Engineer: The target is avidin/streptavidin from Shewanella denitrificans: MAMAQELTAMSAWVNQDGSTLYINSINAQGELTGSYINRAAGFACQNSPYPVNGWVFGTAISFSTKWLNSVESCNSITSWSGFYINTGGQGKISTLWQLVVNGSSSPSQILKGQDVFSQTSA

The starting nanobody, numbered sequentially along its chain, is: EVQLVESGGGLVQAGGSLRLSCVASGIDIDNETLAWYRQPPGNERDWVATIIFEFASYADSVKGRFTVSRDNAKNTLYLQMNSLEPEDTATYYCWDLSFDIWGQGTLVTVSS

The two are predicted to dock like this:
Amino acid sequence: MAMAQELTAMSAWVNQDGSTLYINSINAQGELTGSYINRAAGFACQNSPYPVNGWVFGTAISFSTKWLNSVESCNSITSWSGFYINTGGQGKISTLWQLVVNGSSSPSQILKGQDVFSQTSA
Amino acid sequence: EVQLVESGGGLVQAGGSLRLSCVASGIDIDNETLAWYRQPPGNERDWVATIIFEFASYADSVKGRFTVSRDNAKNTLYLQMNSLEPEDTATYYCWDLSFDIWGQGTLVTVSS
């Protein structure tokens, strides 16, 4: 039987904007660590990796990055919540995300969108 | 103390090749996210390449000419630079994401 591919460590995922999520590890408790490289137009903090932490529970996934490293700070946090599916041998992570800039004081200042990631190979 | 030390820079003719090394100490580079950046004279630091596990990514300007790799046994990151152009002239730095540290850089000068 064709196996639905699980979310696995040491994997890379490219979204519609060319941004890449790297899942470095998933431990026995489902804790995820990784890296994120932003390529989306209109947002700074591009091309350098940022650290990612999150959770995997079956096909459910969430992860976040703080947009701070010594290359560039964008004074914000993005969180993605979504799910993994495999259709016809193509794995995807479909997400909704929210971005909060430091100093926000109203939910209306929370930015949001959708990212769809497709698994890539080395 | 975590340190990164680059070496292998120098003067090279256009079309030539160089291999840069970045030796890490105080950390194991297994499972680290590592990158090469470069700073052309009088300009800002630009991303060149990132490596994590077996996955490598490259800036468009170097894709097909540069290869990033690592040797975990030697705790060393490499950048193989082929088909060098004068526009590749820069100080090259290696960077580790987890510790957010940089090496001191190695100068590459490509003459026409």
């Amino acid at each position: 039987m064709a196996m639905a591919q699980e979310l696995t460590a040491m994997s890379a995922w490219v979204n519609q904007d060319g941004s890449t999520l790297y899942i470095n590890s998933i431990n026995a408790q489902g804790e995820l660590t990784g890296s994120y490289i932003n390529r989306a137009a209109g947002f700074a903090c591009q091309n350098s990796p940022y650290p990612v932490n999150g959770w995997v529970f079956g096909t459910a996934i969430s992860f976040s990055t703080k947009w701070l490293n010594s290359v560039e700070s964008c004074n914000s946090i993005t969180s993605w919540s979504g799910f993994y599916i495999n259709t016809g041998g193509q794995g995807k992570i479909s997400t909704l995300w929210q971005l909060v800039v430091n100093g926000s004081s109203s939910p209306s200042q929370i930015l949001k969108g959708q990212d769809v990631f497709s698994q890539t190979s080395a | 103390e975590v340190q990164l030390v680059e070496s292998g820079g120098g003067l090279v003719q256009a079309g030539g090749s160089l291999r840069l090394s970045c030796v890490a100490s105080g950390i194991d580079i297994d499972n680290e996210t590592l990158a090469w950046y470069r700073q052309p004279p009088g300009n800002e630091r630009d991303w060149v390449a990132t490596i994590i596990f077996e996955f490598a990514s490259y800036a468009d300007s170097v894709k097909g000419r540069f290869t990033v790799s690592r040797d975990n046994a030697k705790n060393t990151l490499y950048l193989q630079m082929n088909s060098l152009e004068p526009e590749d002239t820069a100080t090259y730095y290696c960077w580790d994401l987890s510790f957010d540290i940089w090496g001191q850089g190695t100068l590459v000068t490509v003459s026409s």

Analyst: All the structures and effects here are computed predictions for the interface, not measurements.

Engineer: The first step is Leu97Met, in the binder's CDR3. What happens?

Analyst: It is predicted to bind much better, and becomes the working design. Leucine lies against the target's Pro49, Tyr50 and Pro51. Methionine keeps those contacts and also reaches target Ser35, so its longer, unbranched side chain may fit this surface more closely. The gain comes even though the binder's Trp95 loses a hydrogen bond to target Ser70.

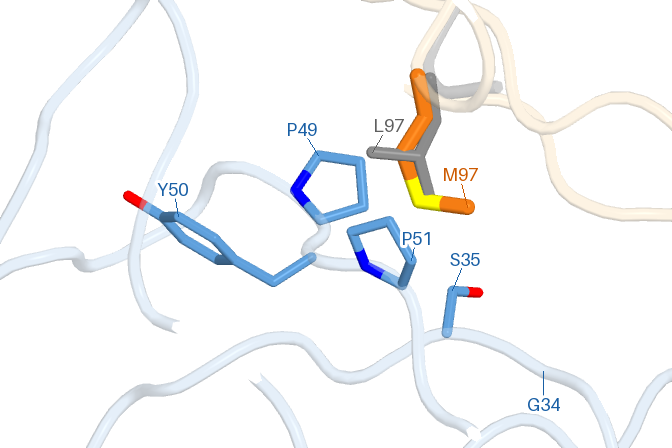
Leu97Met, with the old side chain in gray, the new one in orange, and target Ser35, Pro49, Tyr50 and Pro51 in blue. Dashes in these pictures mark polar contacts in a single prediction; some don't hold up in repeat predictions, and the text doesn't count them.

Engineer: With Met97 in place, what does Ile52Val do in CDR2?

Analyst: The predicted effect is positive, and Val52 is carried forward. Both side chains touch the target's Tyr22, while the binder's Thr50 picks up a contact with target Ile37. Valine is branched like isoleucine but a carbon smaller, which may let the neighboring residues settle against the target.

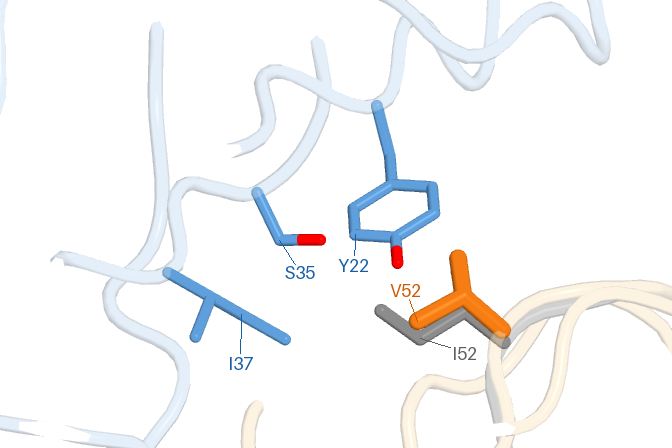
Ile52Val beside target Tyr22, Ser35 and Ile37.

Engineer: What about Asp28Thr, in CDR1?

Analyst: Predicted binding is about the same, so the working design keeps Asp28. Neither residue has a lasting contact with the target, which probably explains why removing the charge matters so little.

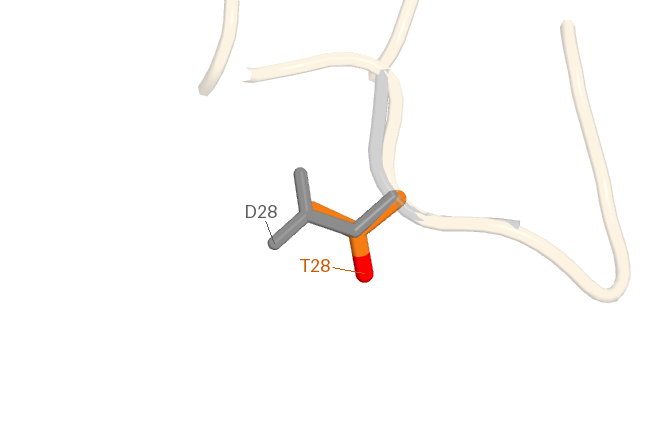
Asp28Thr, with no target residue near enough to be drawn.

Engineer: Back in CDR2, how does Phe53Val fare?

Analyst: It is expected to be a much weaker binder, and Phe53 stays. The phenyl ring spans the target's Met10, Ile23 and Asn24, whereas valine reaches only Met10. Valine is still hydrophobic, but it seems too short to cover this stretch of the target's strands.

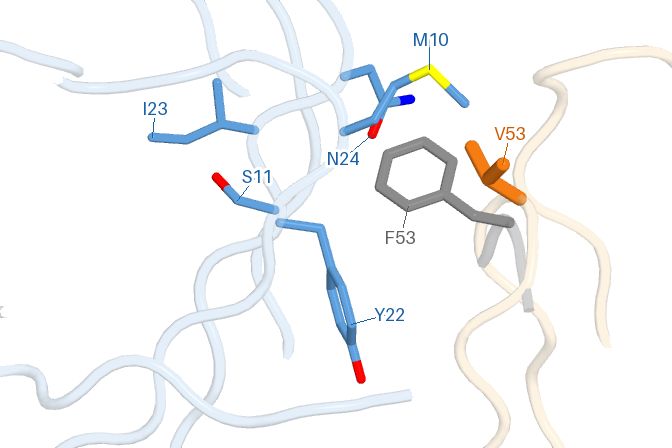
Phe53Val with target Met10, Ile23 and Asn24.

Engineer: This step combines Asn31Val in CDR1 with Val52Ser. What is the result?

Analyst: The pair is predicted to weaken binding greatly, and is dropped. Position 31 only grazes the target's Asn24 with either residue. Ser52 still touches target Tyr22 and adds a hydrogen bond to Asn24, but the binder's Phe53 loses contact with target Ile23. The new bond may be a poor exchange for valine's nonpolar surface, though either substitution could be responsible.

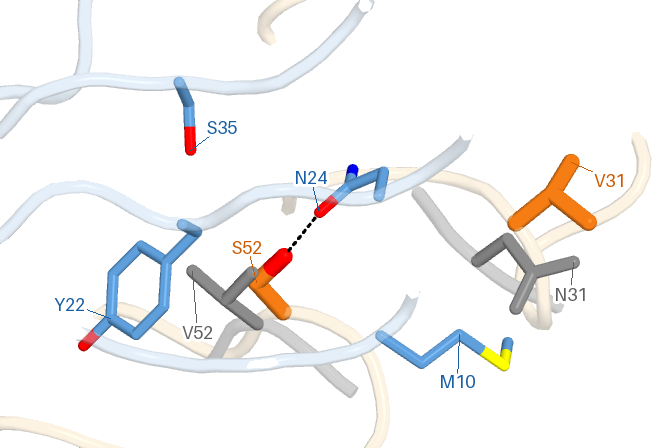
Val52Ser and Asn31Val near target Met10, Tyr22, Asn24 and Ser35.

Engineer: And Val52Met on its own?

Analyst: That is a far poorer predicted binder, so valine remains. Methionine meets the target's Tyr22 just as valine does, and the contacts don't explain the loss. One possibility is that a long, flexible chain is hard to accommodate where a compact one sits well.

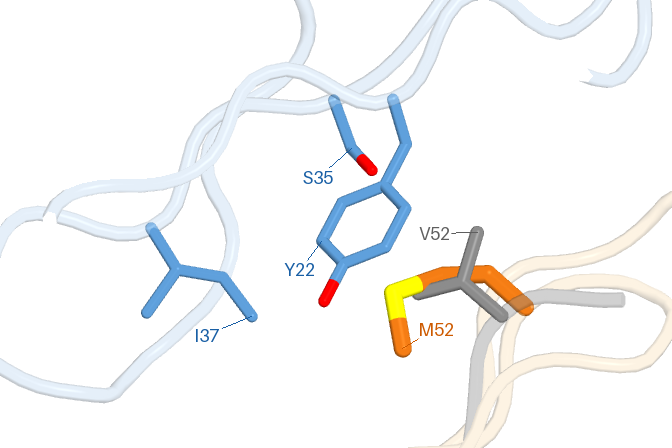
Val52Met next to target Tyr22, Ser35 and Ile37.

Engineer: What comes of Ala56Thr together with Ser57Asp, both in CDR2?

Analyst: This design is predicted to bind better, and both substitutions join Met97 and Val52 in the working design. Ser57 forms a hydrogen bond with the target's Arg39, and aspartate turns that into a salt bridge by offering a negative charge to the positive side chain. Position 56 makes no consistent target contact before or after. The salt bridge is the likelier explanation, but this step doesn't isolate it.

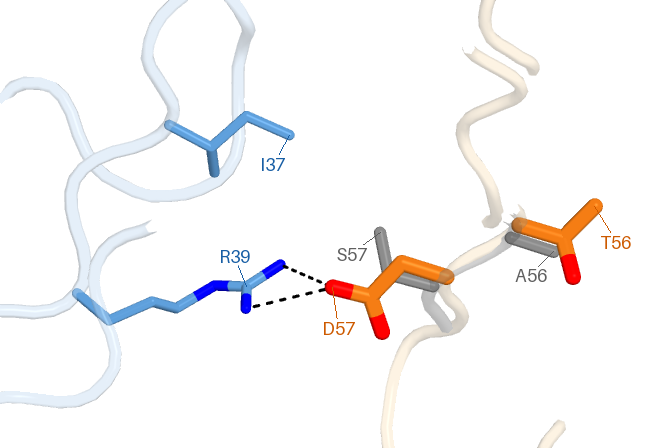
Ser57Asp and Ala56Thr with target Ile37 and Arg39.

Engineer: From there, what if Asp57Val is paired with Met97Leu?

Analyst: The predicted effect is strongly negative, and neither is kept. Valine cannot form the salt bridge and only brushes the target's Tyr22 and Arg39. Leucine holds on to target Pro49, Tyr50 and Pro51 but loses Ser35. The binder's Trp95 regains its hydrogen bond to target Ser70, evidently without making up the difference. Both substitutions plausibly contribute, in unknown shares.

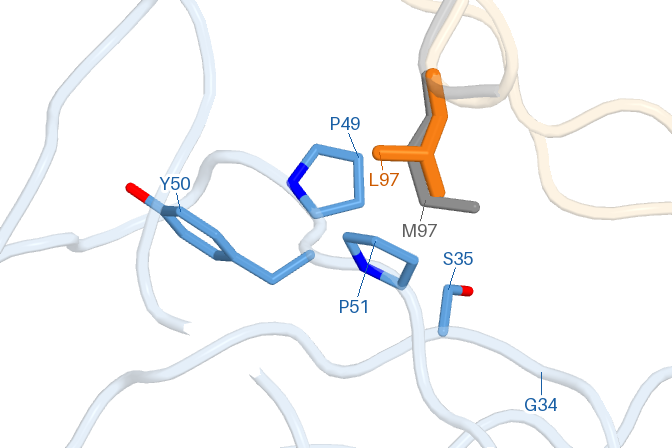
Met97Leu against target Ser35, Pro49, Tyr50 and Pro51.

Engineer: How does the binder take Phe55Trp, in CDR2?

Analyst: It is predicted to bind worse, so Phe55 stays. Phenylalanine nestles among the target's Ser11, Ala12, Tyr22, Ser121 and Ala122. Tryptophan gains target Met10 but gives up Ser121, and the binder's Phe53 comes away from target Ile23. The larger ring may be disturbing its neighbor as it finds room.

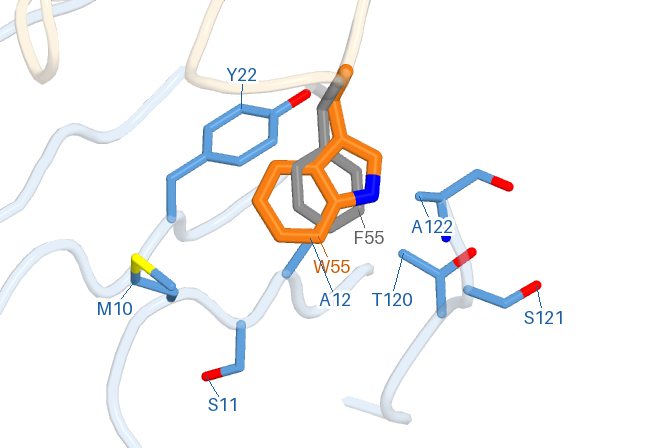
Phe55Trp among target Met10, Ser11, Ala12, Tyr22, Ser121 and Ala122.

Engineer: What does Asp100Gln do in CDR3?

Analyst: It is expected to be a far weaker binder, and the working design retains Asp100. Aspartate rests against the target's Asn69 and Ser70, hydrogen bonding to both the backbone and the side chain of Ser70. Glutamine preserves all that and adds a bond from its own backbone, and the binder's Trp95 also bonds to that serine. These contacts don't account for the loss. Aspartate's charge or shorter reach may matter at this target loop.

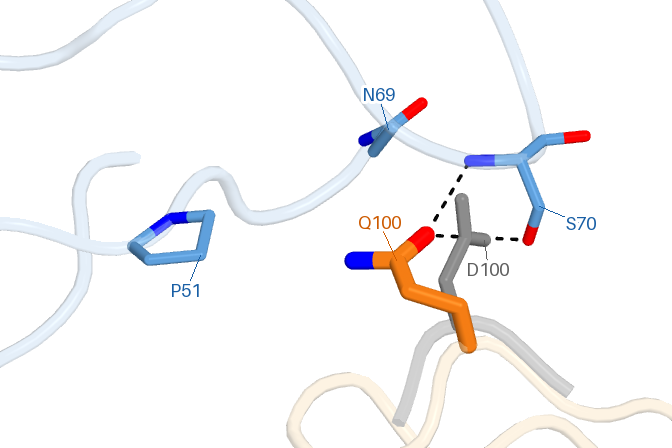
Asp100Gln beside target Pro51, Asn69 and Ser70.

Engineer: What is the effect of Phe55Leu?

Analyst: It is predicted to weaken binding, and is set aside. Leucine still meets the target's Tyr22 and Ala122 but no longer reaches Ser11, Ala12 or Ser121. A smaller aliphatic group apparently cannot cover the surface that the flat ring does.

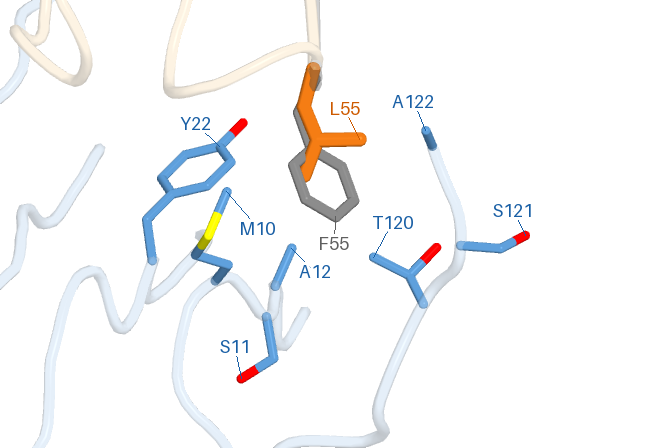
Phe55Leu with target Ser11, Ala12, Tyr22, Ser121 and Ala122.

Engineer: Suppose Thr33Ala in CDR1 comes with Val52Phe. What then?

Analyst: That makes a much poorer predicted binder, and the working design is unchanged. Beforehand, Thr33 touches the target's Pro49 and Val52 its Tyr22. Afterward the binder cannot be placed reliably on the target, so there are no new contacts to interpret. Crowding at position 52 is conceivable, but so is a cost from trimming Thr33.

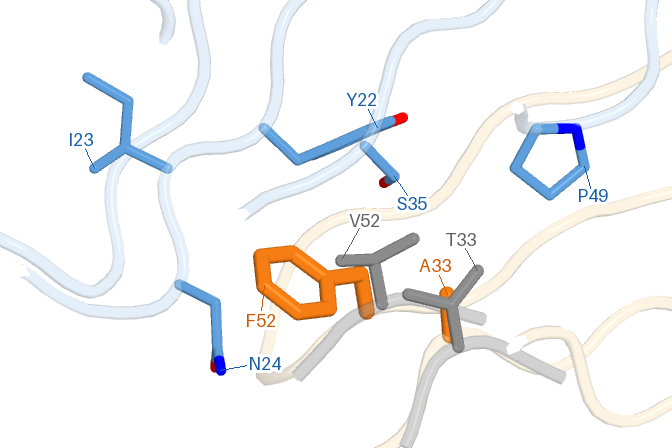
Val52Phe and Thr33Ala near target Tyr22, Asn24, Ser35 and Pro49.

Engineer: How about Phe55Ile?

Analyst: The predicted effect is negative, and phenylalanine is retained. Like leucine, isoleucine keeps the target's Tyr22 and Ala122 while losing Ser11, Ala12 and Ser121. Moving the branch point doesn't recover those contacts, which suggests that the ring's size and shape matter beyond its being hydrophobic.

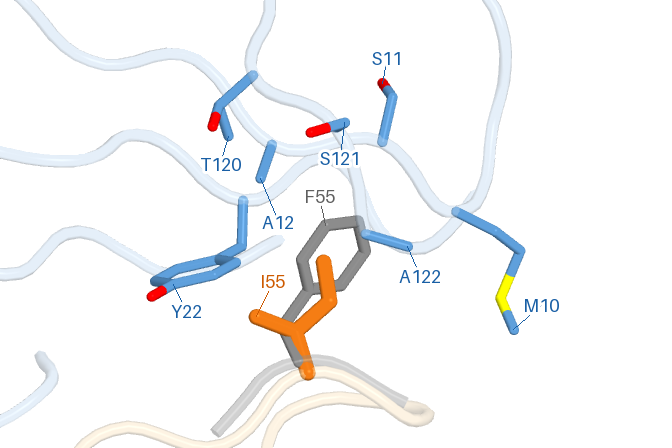
Phe55Ile among target Ser11, Ala12, Tyr22, Ser121 and Ala122.

Engineer: What happens with Phe53Asp and Phe55Trp together?

Analyst: The design is predicted to bind much worse, and both are discarded. Asp53 forms a hydrogen bond with the target's Tyr22 but abandons Met10, Ile23 and Asn24. Trp55 keeps target Ala12 and Tyr22, and trades Ser11, Ser121 and Ala122 for Thr20 and Ile37. Phe55Trp alone costs less, so putting a small charged residue in place of the ring at 53 probably adds to the damage.

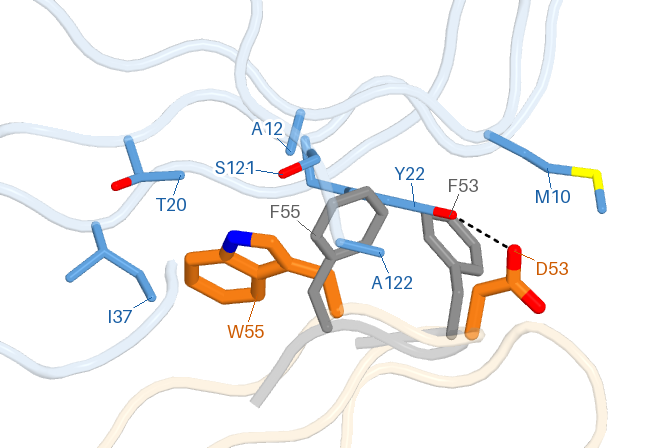
Phe55Trp and Phe53Asp with target Met10, Ala12, Thr20, Tyr22 and Ile37.

Engineer: And Phe53Leu by itself?

Analyst: Predicted binding is essentially unchanged, so Phe53 remains in the working design. Leucine loses the target's Ile23 but still spans Met10 and Asn24, where valine reaches only Met10. This position seems to need a hydrophobic side chain of sufficient length, which need not be aromatic.

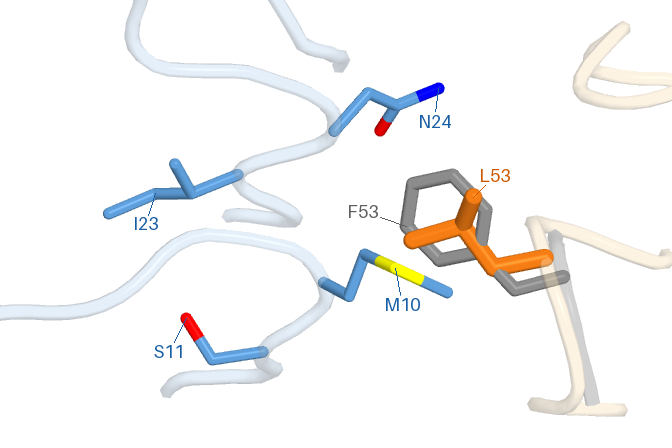
Phe53Leu beside target Met10, Ile23 and Asn24.

Engineer: What follows from combining Phe55Gln with Met97Leu?

Analyst: Together they are predicted to weaken binding sharply, and neither goes forward. Gln55 touches the target's Ala12 and Tyr22 and hydrogen bonds to the backbone of Ser121, but loses Ser11 and Ala122. Here Leu97 keeps all of methionine's partners, including target Ser35, and the binder's Trp95 recovers its bond to target Ser70. Losing the ring is a plausible cause, but leucine is also the poorer residue at 97 when compared directly, so glutamine can't take all the blame.

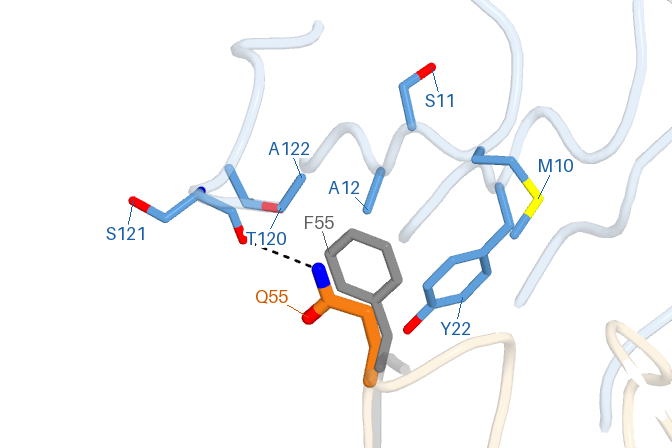
Phe55Gln near target Ser11, Ala12, Tyr22, Ser121 and Ala122.

Engineer: How does Val52His compare with the working design?

Analyst: It is expected to be a weaker binder, so Val52 stays. Histidine keeps the contact with the target's Tyr22, adds Ile37 and forms a hydrogen bond with Ser35, so lost contacts are not the explanation. Fitting a larger, polar ring into this spot may cost more than the new interactions return.

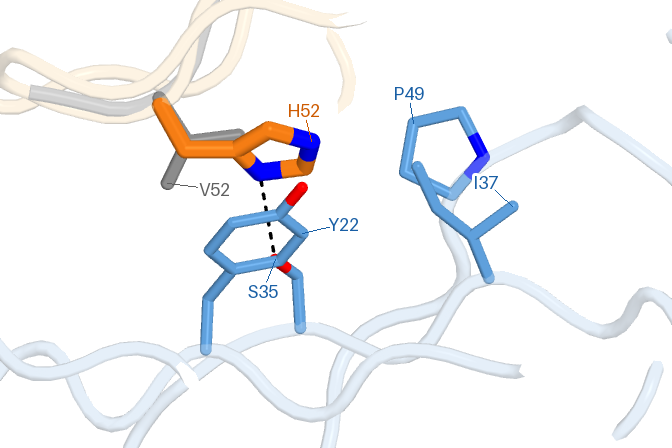
Val52His with target Tyr22, Ser35 and Ile37.

Engineer: What does Thr56Lys change?

Analyst: The predicted effect is neutral, and Thr56 is kept. Neither side chain engages the target in a sustained way. That tolerance of a long, charged residue fits the idea that Asp57 supplies the gain from the Ala56Thr and Ser57Asp pair, without proving it.

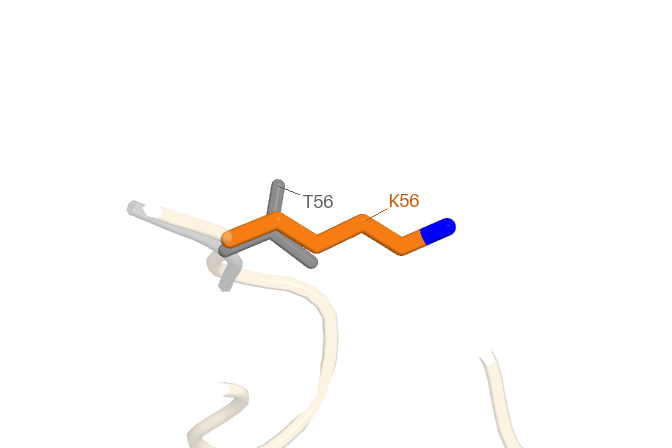
Thr56Lys, with no target residue close enough to appear.

Engineer: Which design comes out best overall?

Analyst: The one carrying Ile52Val, Ala56Thr, Ser57Asp and Leu97Met. It is predicted to bind far better than the starting nanobody, and its interface is modelled with confidence. Its sequence is: EVQLVESGGGLVQAGGSLRLSCVASGIDIDNETLAWYRQPPGNERDWVATIVFEFTDYADSVKGRFTVSRDNAKNTLYLQMNSLEPEDTATYYCWDMSFDIWGQGTLVTVSS

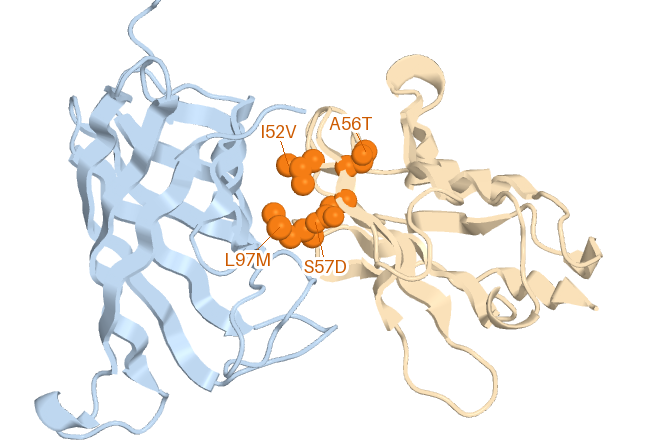
The whole final complex, with the target in pale blue, the binder in pale orange, and the side chains that differ from the start as orange spheres.

Engineer: So what does this target want from a binder?

Analyst: The predictions favor closely fitted hydrophobic side chains in CDR2. At 52 that means compact valine against the target's Tyr22. At 53 it means phenylalanine or leucine, long enough to span target Met10 and Asn24. At 55 it means phenylalanine, lying among target Ser11, Ala12, Tyr22, Ser121 and Ala122. Beside these, aspartate at 57 appears to suit the target's Arg39.

In CDR3, they favor methionine at 97, across the target's Ser35 and Pro49 to Pro51, and aspartate at 100, against target Asn69 and Ser70. The binder's Thr33, Tyr37, Trp47, Glu54, Trp95 and Trp102 complete the interface, though no step isolates their contributions. Positions 28 and 56 make no steady contact and tolerate the substitutions tried.

The predictions argue against enlarging position 52, shortening 53 to valine, replacing the ring at 55 with tryptophan or an aliphatic chain, and putting glutamine at 100. They also caution against trading fit for an extra hydrogen bond, since several designs gain one and are still predicted to bind worse.